Side-chain substitutions in a minibinder against a Rhodospirillales aldolase

A phenylalanine on a target helix, lying against neighbouring strands of the binder, was the most distinctive residue of the site. The target was an aldolase from Rhodospirillales, possibly a single domain of it, and the binder had 87 residues. All structures and changes in binding were computed, not measured.

Target sequence: MTVFDDREKAFEAKFHLDQEMEFKVRVRRDKLLGLWAADKMGISGDAARTYALSVVDVEFNGSDHDCGHKVLRDFGANGIAIGEDEIRHRMAVLMEIAREQIYEEMSTGSHGARPT

Starting binder: MERYREVAEEVERELQELADDLGLDVMVRYSERTNYVYIILFERDDPESFEIVPVPPPADGDLAEERAYLIEAARELFERFKELRAQ

The binder's three strands lay across target Phe60, Phe23 and Leu53, and its second helix met the target's N-terminal segment. Each variant was built on, and compared with, the best design so far, termed the current lead. Substituted residues belong to the binder, and their contact partners to the target.

L84A shortened a second-helix leucine that had no stable target contact. When it was introduced, predicted binding was essentially unchanged. Alanine made no contact either, and although binder Pro56 lost its contacts with target Arg7 and Phe11, this had no evident cost. The starting design remained the lead.

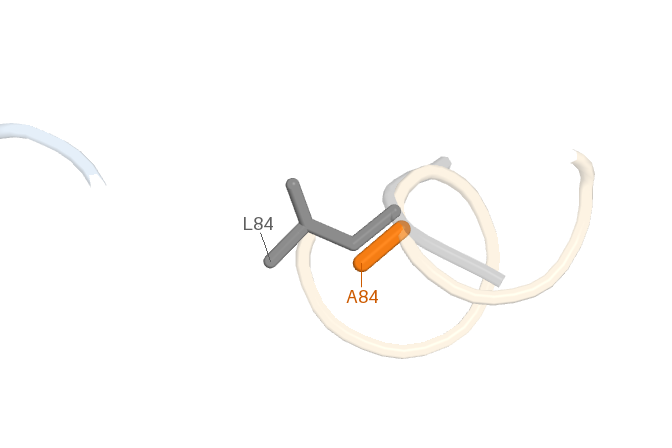
L84A, with no target residue near enough to draw; close-ups show the old side chain in gray, the new in orange and target residues in blue. In every panel, a dashed line is a polar contact in that particular model; the text goes by what most predictions agree on, which may be fewer bonds.

I52V trimmed a third-strand isoleucine resting on target Phe23 and Lys24. The variant was predicted to engage the target about as strongly as the current lead and was not kept. Valine preserved both contacts, suggesting that the extra carbon was dispensable in this setting.

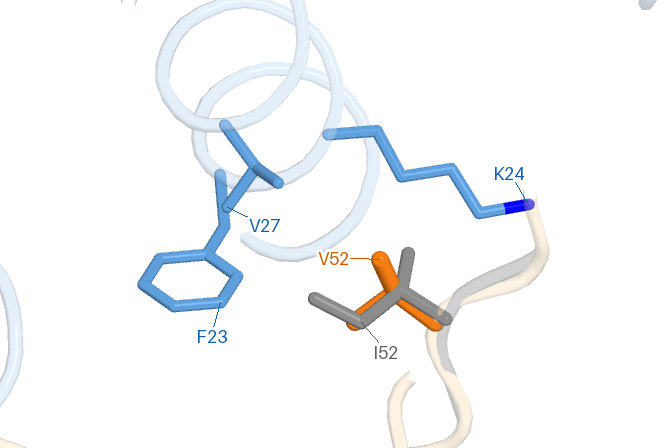
I52V with target Phe23, Lys24 and Val27.

R33E, E48L and E51Q were combined. Loop residue Arg33 had lain near the like-charged target Arg26, loop residue Glu48 had hydrogen-bonded through its backbone to Arg28, and third-strand Glu51 had grazed His111. By prediction, the set was neutral for binding, and it was dropped. Leu48 kept the backbone bond and reached target Leu32, while Glu33 and Gln51 had no lasting partners.

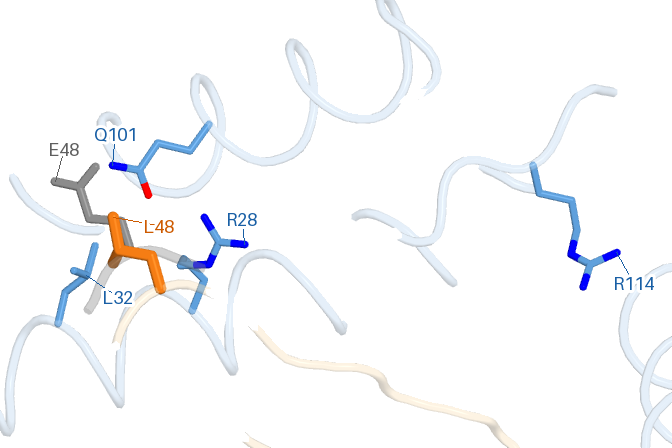
E48L with target Arg28, Leu32, Gln101 and Arg114.

M27H replaced a first-strand methionine lying on target Leu53, Val56 and Asp57. With this substitution, predicted binding was weakened, and the lead stood. No reliable pose emerged, so new contacts could not be assigned. A rigid, polar ring may have suited this largely aliphatic patch less well than flexible methionine.

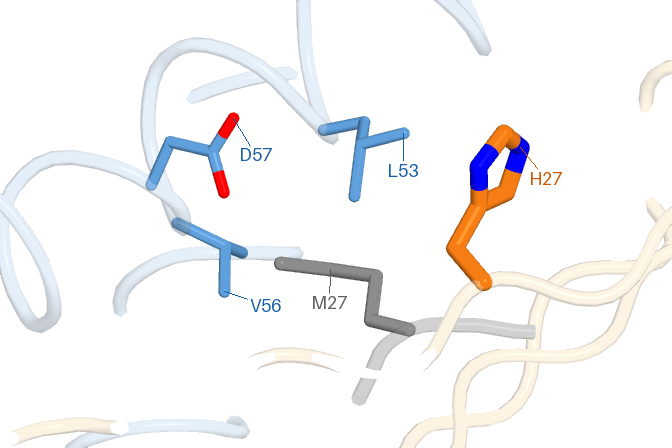
M27H with target Leu53, Val56 and Asp57.

P54M replaced a third-strand proline that touched target Glu20. The variant was predicted to bind more strongly and became the current lead. Methionine still touched Glu20. Elsewhere, binder Met27 reached target Phe60 and binder Tyr36 hydrogen-bonded to target His16, while some contacts with Phe60, Val3 and Phe4 lapsed. Removing proline frees a backbone NH and relaxes the strand, which may have improved the fit.

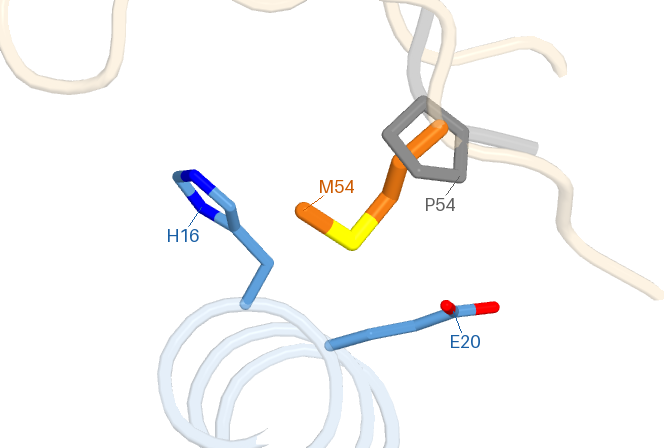
P54M with target His16 and Glu20.

F42Q removed a second-strand ring that lay against target Val27, Lys31 and Leu53. In the model it made little difference to binding and was not adopted. The pose shifted, and glutamine hydrogen-bonded to Lys31 and touched Arg49 and Leu53. The polar contact may have offset the lost aromatic packing.

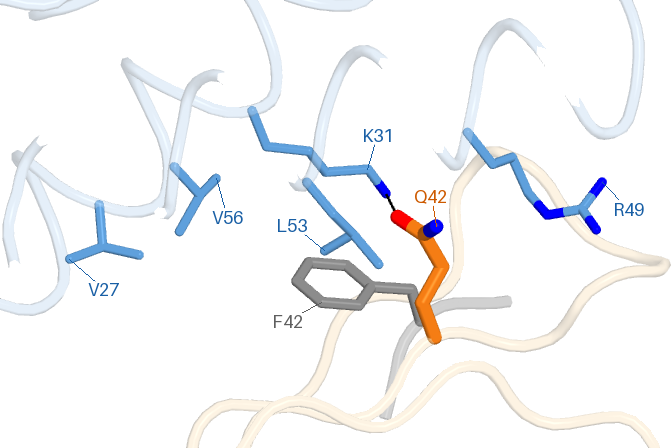
F42Q with target Val27, Lys31, Arg49, Leu53 and Val56.

D45A, E48V and F81M came together. Asp45 in the loop and Phe81 in the second helix had no stable target contacts, whereas Glu48 touched Leu32 and hydrogen-bonded to Gln101 and, through its backbone, to Arg28. When they were introduced, predicted binding improved greatly, and all three were carried forward. Val48 gave up the Gln101 bond, kept the backbone bond and packed against both Arg28 and Leu32. Ala45 and Met81 remained out of contact. A compact nonpolar residue may have suited position 48, but no substitution was isolated, and the earlier set containing leucine there had brought no gain.

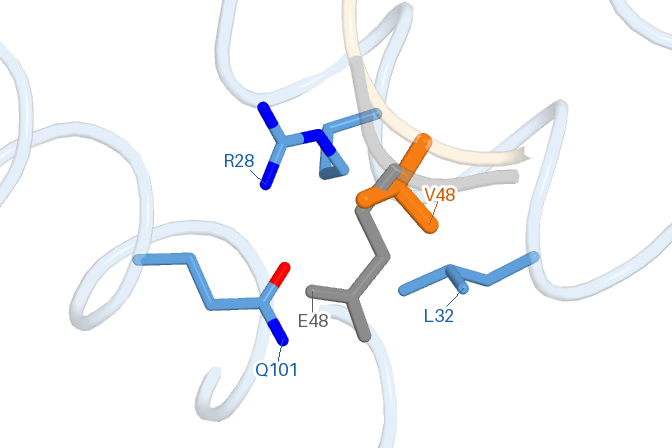
E48V with target Arg28, Leu32 and Gln101.

D25I, P47W and E66Y were applied next. First-strand Asp25 had formed a salt bridge with target Arg49 and touched Leu53, loop residue Pro47 had made a backbone hydrogen bond to Lys31, and second-helix Glu66 had no steady partner in this lead. The variant was predicted to bind far less strongly and was discarded. Ile25 retained only Leu53, and Tyr66 touched nothing consistently. Trp47 kept the backbone bond and added packing on Lys31, Arg49 and Leu53. The lost salt bridge was a plausible cause, though the three effects could not be separated.

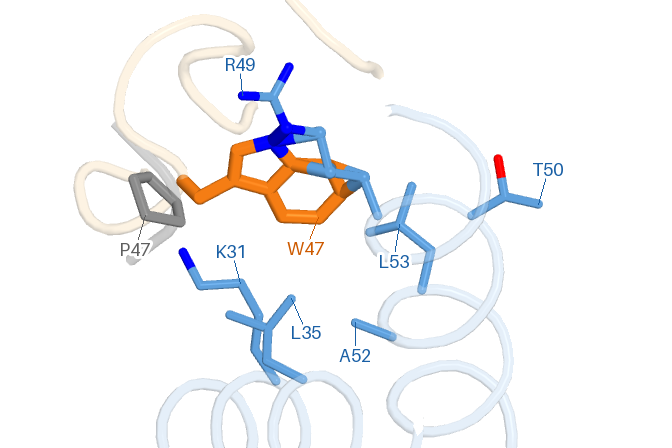
P47W with target Lys31, Leu35, Arg49 and Leu53.

I52V was tried again, with the isoleucine now touching target Glu20 as well as Phe23 and Lys24. This time the computed result was a gain for binding, and the variant became the current lead. Valine kept Phe23 and Lys24, binder Ile40 reached Phe23, and binder Glu51 formed a salt bridge with Lys24. The smaller side chain may have let its neighbours settle closer, an effect apparently dependent on the substitutions acquired since its first test.

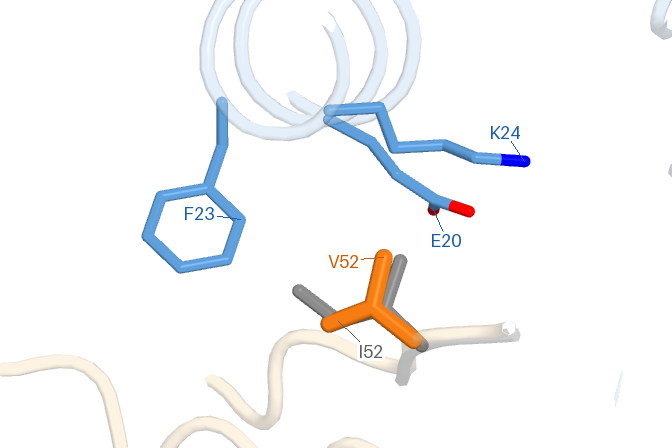
I52V with target Glu20, Phe23 and Lys24.

R13A, E43D and R44K were combined. First-helix Arg13 had no stable target contact, second-strand Glu43 brushed Lys31, and loop residue Arg44 lay against the like-charged Arg49. With these substitutions, predicted binding was weakened, so none was kept. Each new residue behaved much like the old. Binder Val48 lost target Leu32 and binder Met54 gained target His16, but the contacts did not clearly explain the decline.

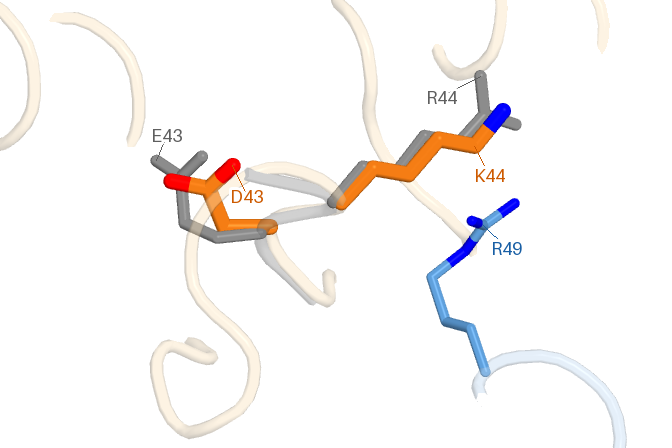
R44K and E43D with target Arg49.

D25L alone replaced the aspartate that paired with target Arg49 and touched Leu53. The variant was predicted to engage the target far less strongly than the current lead and was discarded. Leucine kept Leu53 but could not form the salt bridge, and nearby binder Met27 lost target Asp57 and Phe60. Together with the D25I set, this suggested that the negative charge anchored the first strand.

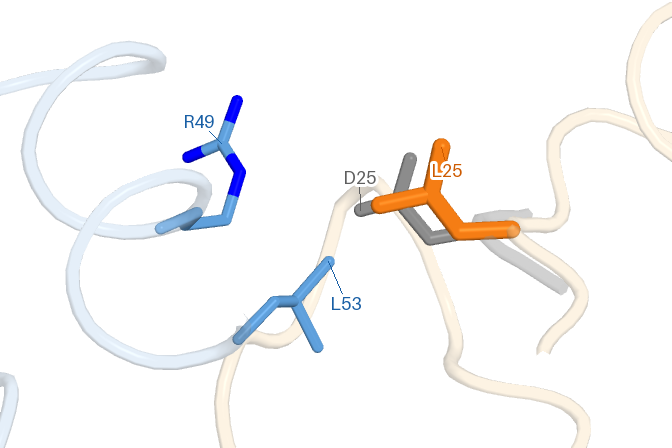
D25L with target Arg49 and Leu53.

Y38Q, R80E and L84G changed a second-strand tyrosine spanning target Phe23 and Phe60, and two second-helix residues without stable target contacts. The prediction was a large loss for binding, and the lead was retained. The pose moved, Gln38 held only Phe23, and binder Arg33 lost target Glu59 and His65. Positions 80 and 84 stayed out of contact. Removing the ring between two phenylalanines was a likely contributor, although glycine could also have destabilized the helix.

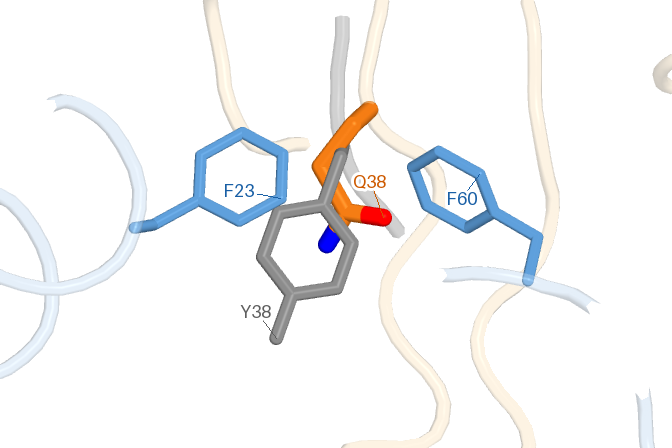
Y38Q with target Phe23 and Phe60.

R33L, R44Y and R80Q removed three arginines. In this lead, Arg33 made a salt bridge and a hydrogen bond with target Glu59 and touched His65, Arg44 lay on Arg49, and Arg80 had no steady partner. When they were replaced, predicted binding was greatly weakened, and the set was rejected. In a shifted pose, Leu33 kept only His65, Tyr44 rested on Arg49 and Gln80 remained free. Losing Glu59 may have mattered; the tolerated R33E set came before that pairing had formed. The other substitutions could not be excluded.

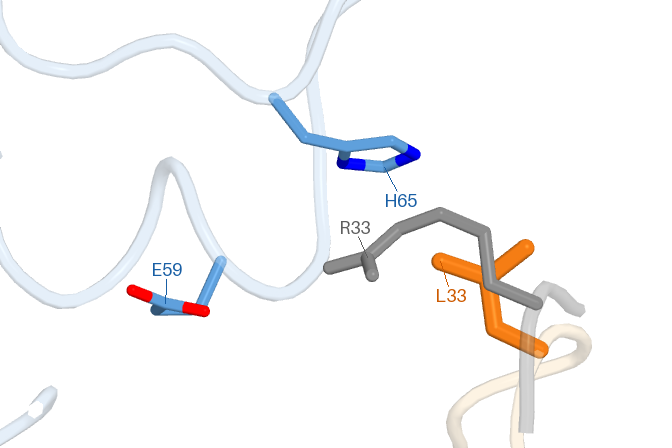
R33L with target Glu59 and His65.

R44K was then made alone, at the arginine adjoining target Arg49. The variant was expected to bind about as strongly as the current lead and was not adopted. Lysine preserved both the packing and the proximity of like charges. The earlier decline therefore probably involved R13A, E43D or the combination.

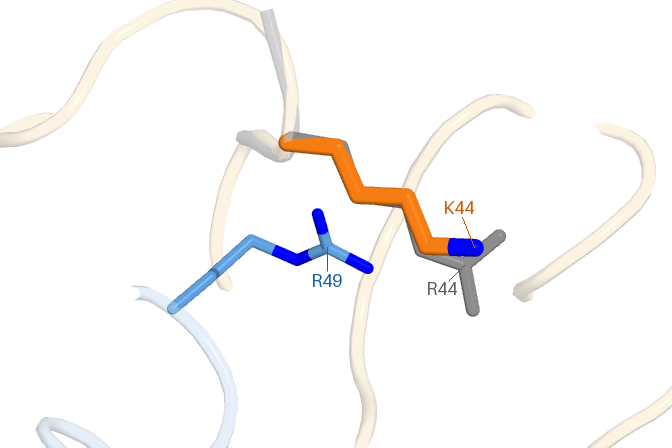
R44K with target Arg49.

Y69E replaced a second-helix tyrosine resting on target Arg7. By prediction it was neutral for binding, and the lead stood. Glutamate formed no lasting contact despite the nearby positive charge, suggesting that the tyrosine's packing had contributed little.

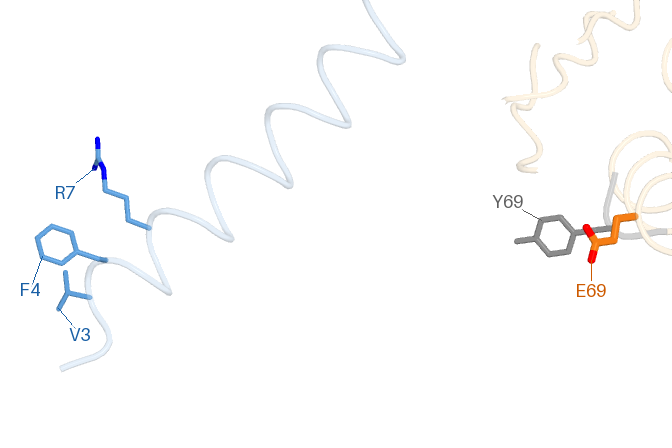
Y69E with target Val3, Phe4 and Arg7.

R29K, E76R and R80Y were combined. First-strand Arg29 paired with target Asp57 and touched Phe60. In the second helix, Glu76 hydrogen-bonded to the Val3 backbone and Arg80 had no stable contact. With all three introduced, predicted binding was essentially unchanged, and they were not kept. The pose shifted, but Lys29 preserved both interactions. Arg76 only grazed the target's C-terminus, while Tyr80 lay along His111 to Pro115 and hydrogen-bonded there. That tail may have been too mobile to reward the added contact.

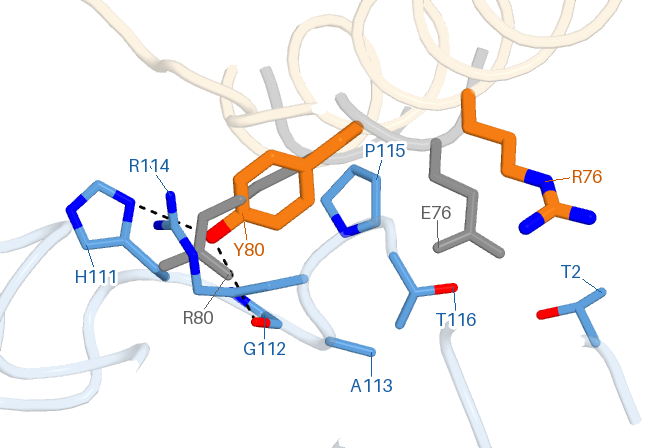
R80Y and E76R with target Thr2 and His111 through Thr116.

The best design overall carried D45A, E48V, I52V, P54M and F81M. It was predicted to bind far better than the starting binder, with a confidently modelled interface.

Final binder: MERYREVAEEVERELQELADDLGLDVMVRYSERTNYVYIILFERADPVSFEVVMVPPPADGDLAEERAYLIEAARELFERMKELRAQ

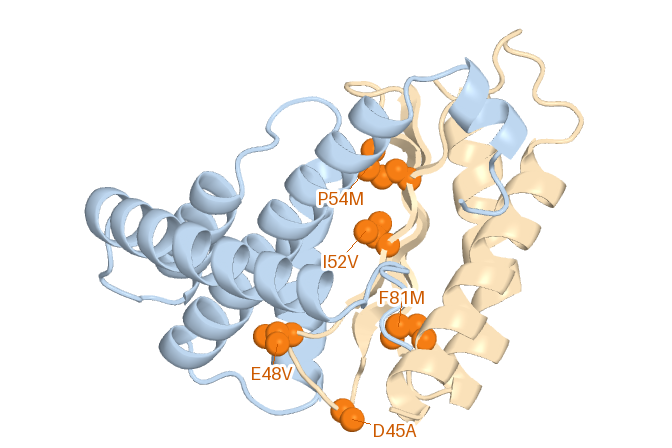
The final complex, with the target in pale blue, the binder in pale orange and side chains that differ from the start as orange spheres.

The predictions favored a nonpolar sheet face bordered by complementary charges. On the binder, the best-supported needs were an acidic residue at 25 for target Arg49 and a flexible nonpolar residue at 27 for Leu53 and Val56. Methionine was preferred to proline at 54 and, in the later background, valine to isoleucine at 52 over target Phe23. Combined substitutions gave weaker support for an aromatic ring at 38 between target Phe23 and Phe60, arginine at 33 for Glu59, and valine at 48 against Arg28 and Leu32. Either basic residue at 29 paired with target Asp57, and binder positions 42, 44, 69 and 84 tolerated the single substitutions tried. The predictions argued against trading the charge at 25 for aliphatic bulk or placing histidine at 27, and showed no benefit from reaching for the target's C-terminal tail.